Side chains at the interface of a minibinder for a DUF3630 protein

A tyrosine on a surface loop is the landmark of this site on the target, a DUF3630 family protein from Pseudomonadota. The binder is a 92-residue miniprotein with four helices. All structures and changes in binding described here come from computation, and none has been measured.

Target sequence: MNQEVPALTKSIDESGRVLYHYWADQTWDGFDSLVKYLEKHWDGVPIEEVDEVYSRRWVLRFNAISIAICHDGLKGTYFVRDDGKSDQTLLESIEADLLRRLP

Starting binder: SIDDLQAEFEALLKQLKDDPNSPLRDARLARVEEILALAVEWRIAFAEKRYPGDIKLQQAIVNKKRKKYQSFFKDLKKLKTKAEIKKLLRSN

The predicted pose of the binder on its target:
């Protein structure tokens, strides 16, 4: 078959936010694994938790930074800075760590 | 927009789960299939815009989703109970 998709890829949405698409496990349970990783290794604290029929949106707080972790059946699983600010330093650090840990 | 498609997709899946034997079942499934086809089109455009010139990566991104949608829809069509449909949604 063709080249495998990297564990993470990036896109820019219509509002200019950088979305980090998590390809390692795009299932409902894979979302839990991503959230646990962020809690354990980056000290993220869940401040919002919304689960619908076939989508999930949790917001984790990292000091003064909020990151939304989202899962839906069409866009898959991704995370994005969710506090109206554009600095990507933390998210790029998380991206680098995930790419190092995942095949 | 993909967000509008996701909202409709979610509503349809809830309807299929809550009333799997509805007279509207076939129409709901047909619309789900159409939404999945539109989501593939969205993914093609997304991959081309983000990774211009990297045809292998573009194809990998699209094909991974196309295969997931095909498998999902094939399984969804077979399911006749609320519990089965809920299980499918939670495993995807």

The tyrosine is target Y54, surrounded at the start by binder F9, E10, L13, F72, L89 and N92. The site also takes in a neighbouring target loop bearing L74 and K75, a strand around K10, and the tryptophans W23 and W28. Every mutation is in the binder, and each trial is compared with the working design, the best variant up to that point.

Trial 1. In helix 3, A60 rests against target Q3, while K67 has no steady partner on the target. What does A60P/K67M do?

Result: The variant ranks far worse and is dropped. It cannot be placed reliably on the target. Proline probably disrupts the helix, though the two mutations are not tested separately.

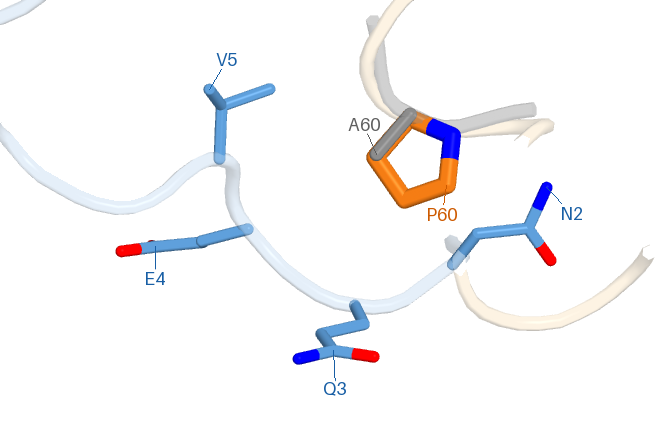
A60P overlaid on the earlier pose near target N2, Q3, E4 and V5, with the old side chain gray, the new one orange and target residues blue. Only one of the repeated predictions is pictured each time, with dashes for its possible hydrogen bonds; a bond that most other predictions lack is treated as absent in the text.

Trial 2. K56, also in helix 3, only grazes target Q3. How does K56G fare?

Result: Predicted binding is essentially unchanged, and the starting design stays. Glycine is just as marginal a neighbour of Q3, suggesting that the lysine contributes little.

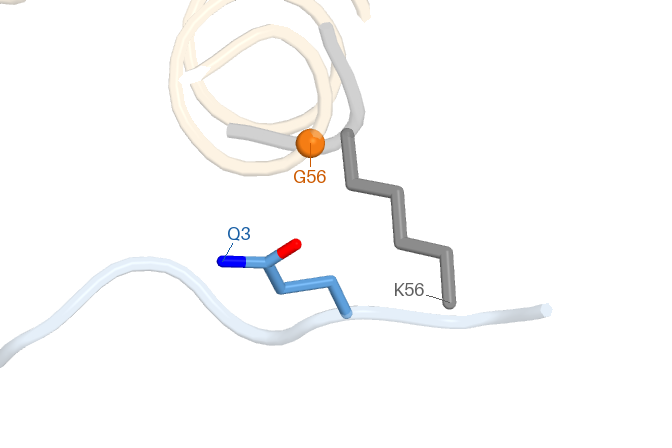
K56G beside target Q3.

Trial 3. E10 in helix 1 lies against target V53 and Y54 and hydrogen-bonds to their backbone and to S55, close to the like charge of target E52. L57 in helix 3 touches target P6. What follows from E10M/L57F?

Result: The modelled interface deteriorates sharply, leaving no dependable pose, and neither mutation is kept. Methionine removes the charge repulsion but cannot replace the hydrogen bonds, which may matter more. The bulkier F57 could also contribute.

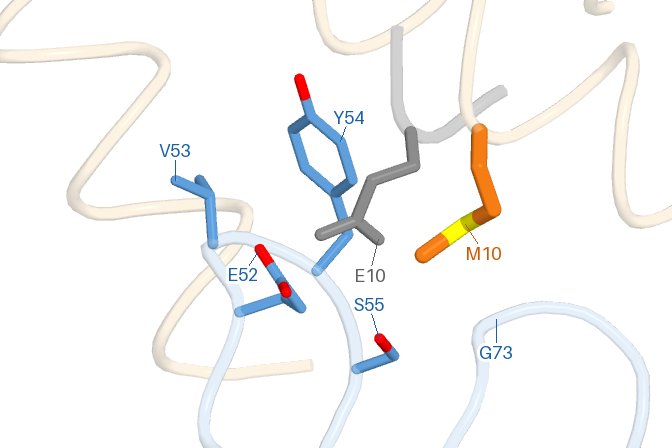
E10M with target E52, V53, Y54, S55 and G73.

Trial 4. Y51, in the loop after helix 2, hydrogen-bonds to the backbone of target K10. What is the effect of Y51T?

Result: It ranks better and enters the working design. T51 has no lasting target contact, and binder R50 and K64 lose their bonds to the backbone of target K10 and W23. Meanwhile, binder L57 reaches target T9, and R90 bonds to the backbone of target V53. This exchange does not clearly explain the gain.

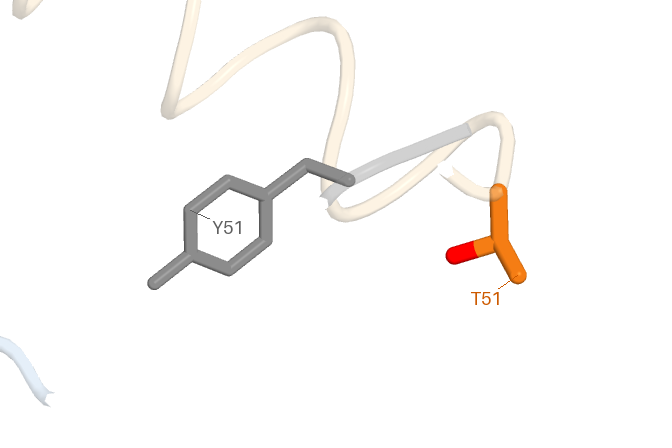
Y51T, with the old binder overlaid on the new pose and no target residue near enough to draw.

Trial 5. The ring of F9 in helix 1 nestles against target Y54, G73 and L74. What happens with F9L?

Result: Binding is predicted to weaken greatly, and F9 stays. No reliable arrangement of the complex emerges. Leucine is still hydrophobic, but probably lacks the reach and flat face needed to span both target loops.

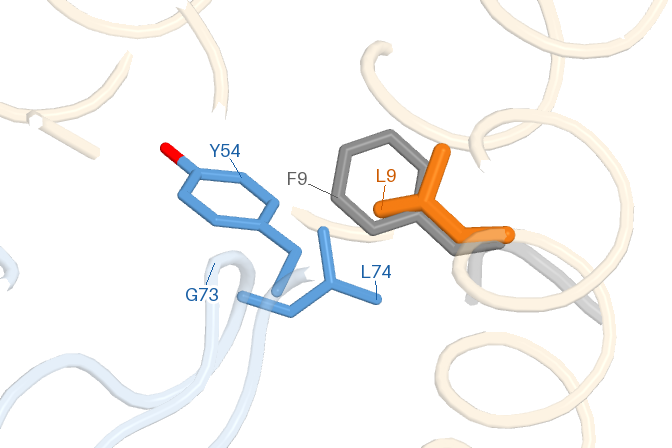
F9L overlaid on the earlier pose, with target Y54, G73 and L74.

Trial 6. I61 in helix 3 sits against target V5 and W23, and L89 in helix 4 against target Y54. How does I61W/L89I compare?

Result: It ranks far worse, with no trustworthy placement, and is set aside. Tryptophan may be too large for its space, or the branching of isoleucine may fit poorly beside Y54.

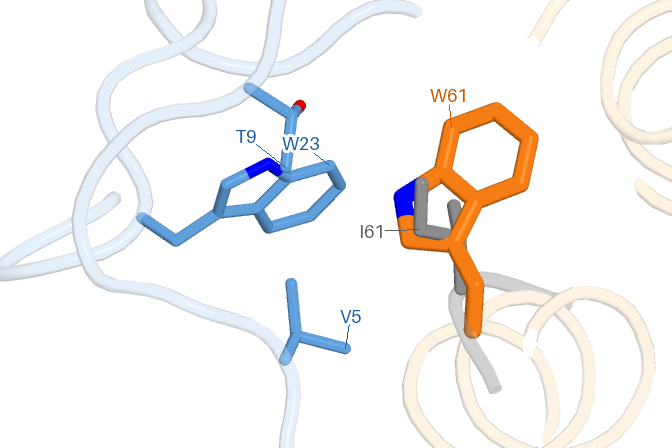
I61W overlaid on the earlier pose, with target V5, T9 and W23.

Trial 7. K17 in helix 1 leans on target V53. What comes of K17M?

Result: The modelled interface improves greatly, and M17 joins T51 in the working design. The methionine itself only brushes V53, but binder L89 gains contact with that valine, and binder A39 with target L74. An uncharged side chain may suit this nonpolar spot and let the helices settle, although its own contact hardly explains so large a gain.

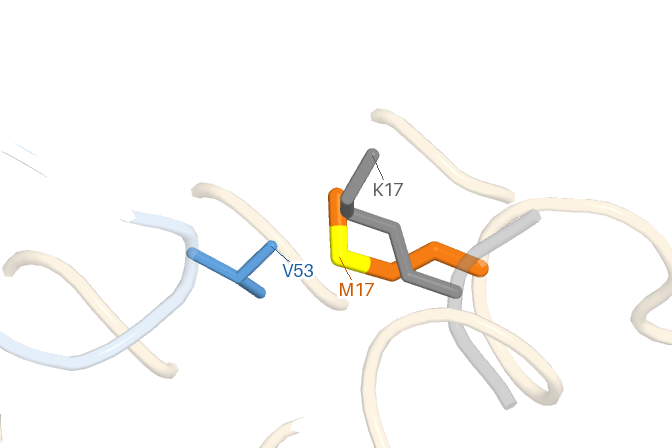
K17M beside target V53.

Trial 8. L5 in helix 1 makes glancing contact with target L74. Where does L5F rank?

Result: About level with the working design, which keeps L5. The larger ring still only skims L74, so this position seems peripheral.

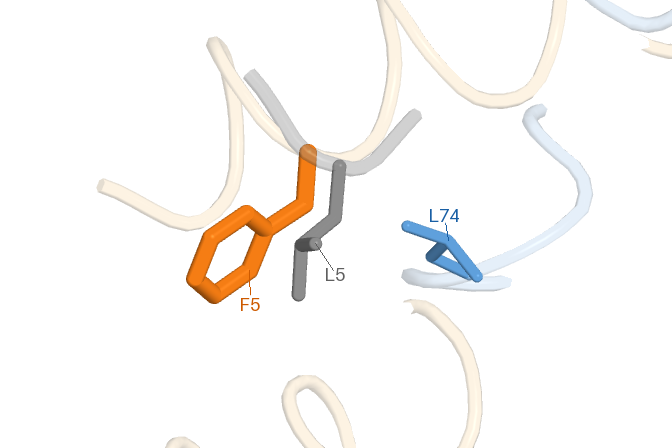
L5F beside target L74.

Trial 9. R90 in helix 4 lies against target W28 and hydrogen-bonds to the backbone of target V53. What does R90Y do?

Result: The mutation is predicted to weaken binding severely and is discarded. The binder's position becomes uncertain. Arginine can lay its positive charge against an aromatic ring while donating hydrogen bonds, a combination tyrosine probably cannot reproduce.

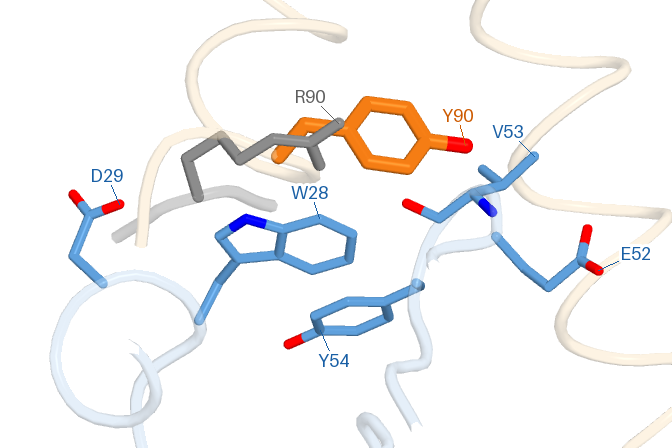
R90Y overlaid on the earlier pose, with target W28, D29, E52, V53 and Y54.

Trial 10. Q6 in helix 1 hydrogen-bonds to the backbone of target Y54, G73 and L74 and touches D72 and L74. R50 in helix 2 now scarcely reaches target S11. How does Q6D/R50L fare?

Result: The pair ranks worse and is not kept. D6 loses the backbone bonds and puts a negative charge beside target D72. L50 gains packing along target T9, K10 and S11, while binder F46 shifts from S11 to target H21 and W23. The aspartate looks the likelier cause, but is not tested alone.

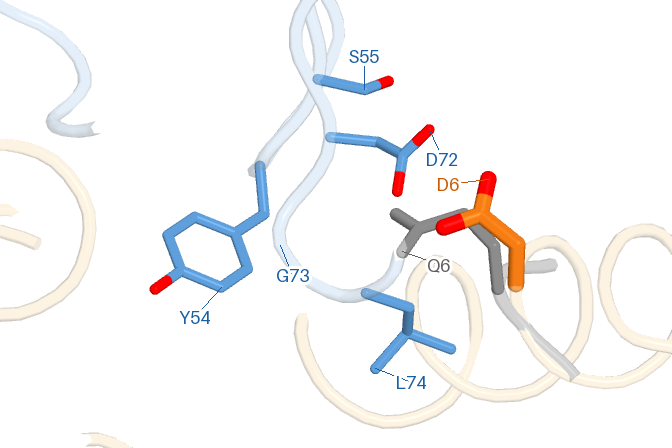
Q6D with target Y54, S55, D72, G73 and L74.

Trial 11. Q6 has those same backbone bonds, and A60 in helix 3 is at the fringe of target Q3 and V5. What about Q6K/A60Y?

Result: The modelled interface deteriorates badly, with no credible pose, so the working design stands. Lysine might seem a match for target D72, but it cannot both donate and accept hydrogen bonds as glutamine does. Y60 may also crowd the target's N-terminal segment.

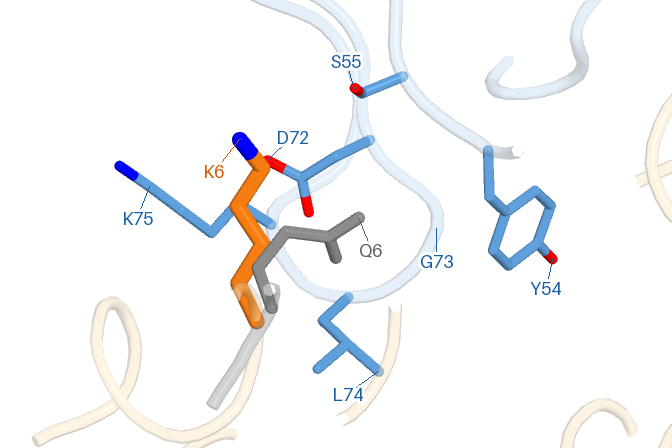
Q6K with target Y54, S55, D72, G73, L74 and K75.

Trial 12. Q6 bonds to target L74, which L36 in helix 2 touches only lightly. What is the effect of Q6I/L36F?

Result: Predicted binding weakens, and both mutations are left behind. I6 fits against target D72, L74 and K75 without hydrogen bonds, and F36 finds no steady partner. Despite some gains elsewhere, binder E10 loses its bond to target S55, and R43 its bond to the L74 backbone. Nonpolar contact seems a poor substitute for this polar network.

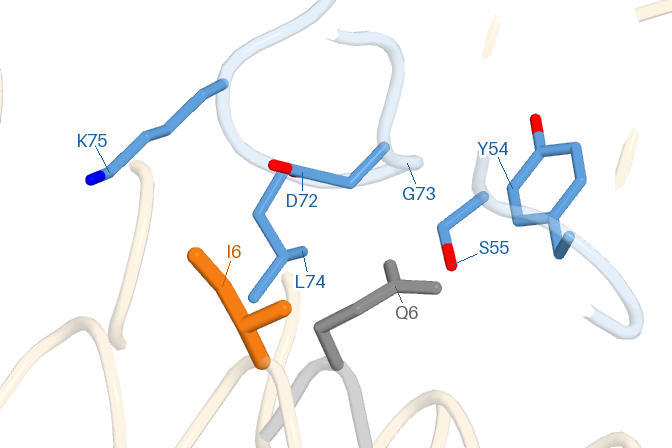
Q6I with target Y54, S55, D72, G73, L74 and K75.

Trial 13. In helix 4, L89 covers target V53 and Y54, and R90 links target W28 with the V53 backbone. What follows from L89I/R90H?

Result: This variant ranks far worse and is dropped. H90 retains the arginine's partners and adds a main-chain bond to W28, but I89 loses V53. Binder E10 also loses V53, and F9 loses target Y54. The pair may loosen the fit around the whole tyrosine loop.

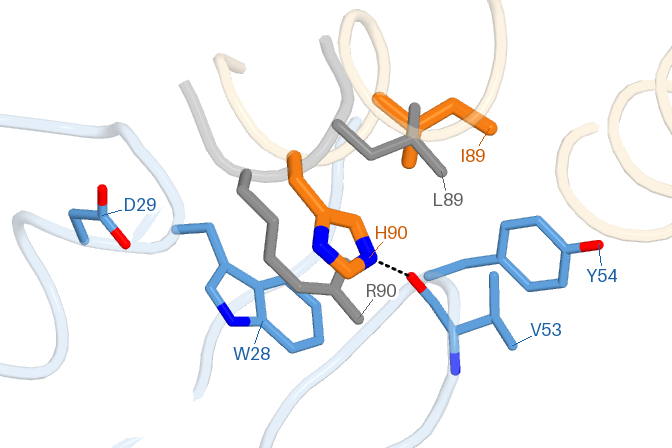
L89I/R90H with target W28, D29, V53 and Y54.

Trial 14. R50 in helix 2 grazes target S11, and T51 in the adjoining loop has no regular target contact. How does R50N/T51Y compare?

Result: The pair is predicted to strengthen binding greatly and is carried forward with M17. N50 rests on target S11 and bonds to the backbone of I12. The restored Y51 lies along target T9 and K10, bonding to T9 and the K10 backbone. Since removing this tyrosine helps in trial 4, its value probably depends on its surroundings, and the shorter N50 may give it room that R50 does not.

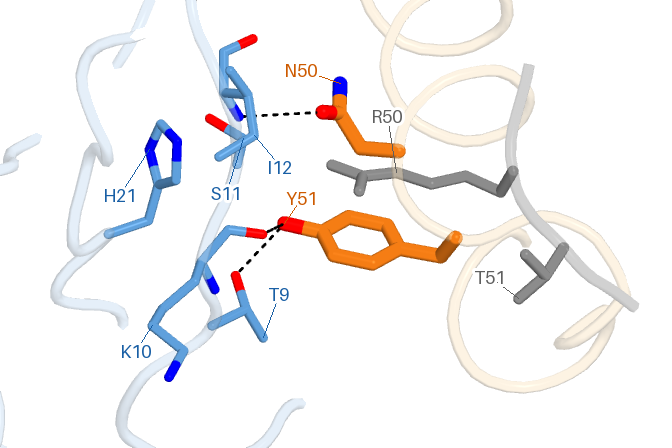
R50N/T51Y, with the old binder overlaid on the new pose, beside target T9, K10, S11, I12 and H21.

Trial 15. In helix 3, Q59 has no consistent target contact, and F72 meets target Y54. What happens with Q59N/F72W?

Result: The modelled interface deteriorates, and the working design is retained. N59 remains unengaged. W72 adds a hydrogen bond to Y54, but binder Q6 loses its bonds to the backbone of target Y54 and G73. The larger ring may gain its bond at the expense of the surrounding fit.

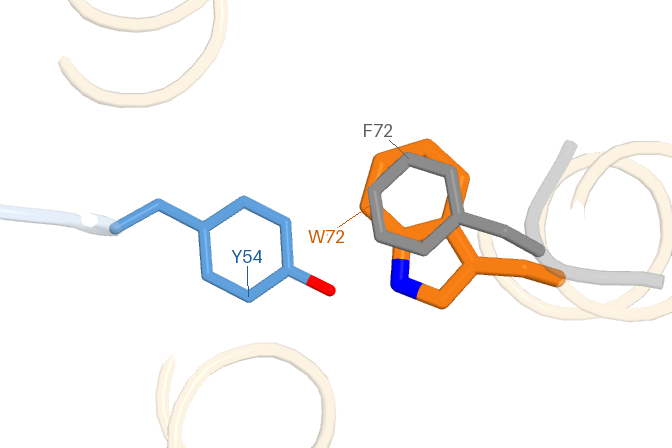
F72W beside target Y54.

Trial 16. M17 in helix 1 brushes target V53, and R43 in helix 2 hydrogen-bonds to the backbone of target L74 and K75. Where does M17E/R43P rank?

Result: Far worse, so neither mutation is adopted. E17 stays at the edge of V53, while P43 gives up the backbone bonds and probably distorts its helix. A charge at position 17 may add to the cost.

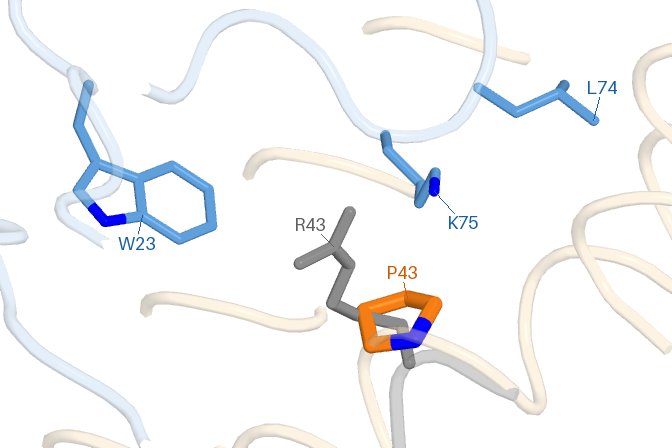
R43P with target W23, L74 and K75.

The best design overall comes from trial 14. With position 51 back to tyrosine, it differs from the start only by K17M/R50N, yet it ranks far better and its interface is predicted with confidence.

Final binder: SIDDLQAEFEALLKQLMDDPNSPLRDARLARVEEILALAVEWRIAFAEKNYPGDIKLQQAIVNKKRKKYQSFFKDLKKLKTKAEIKKLLRSN

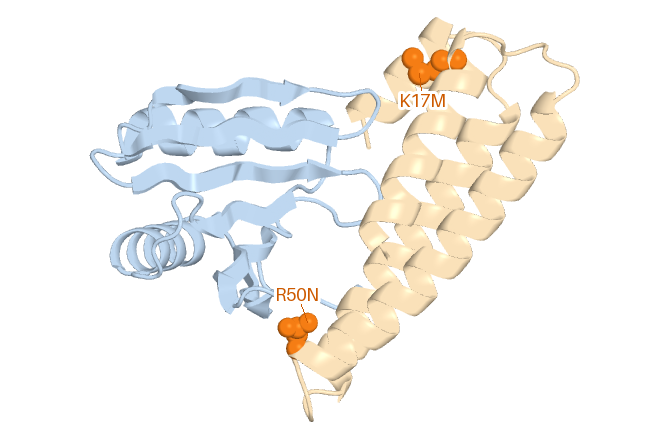
The final complex, with the target pale blue, the binder pale orange and the side chains that differ from the start as orange spheres.

The predictions favor a binder that fits nonpolar side chains closely around target V53, Y54 and L74. Binder F9 bridges the two loops and is not replaceable by leucine, while L13, F72 and L89 enclose the tyrosine. At position 17, methionine is preferred to lysine.

They also favor polar side chains that reach the target's exposed backbone: glutamine at binder position 6, glutamate at 10 and arginine at 43, although each is only ever changed alongside another residue. Arginine at 90 suits target W28, and N50 together with Y51 suits the target strand from T9 to I12.

Peripheral positions 5 and 56 make little difference in the variants tried. The paired trials suggest avoiding proline within helices, an acid facing target D72, isoleucine at 89 and larger side chains at 60, 61 or 72. A new contact is no sure gain in predicted binding when it disturbs the network around target Y54 and L74.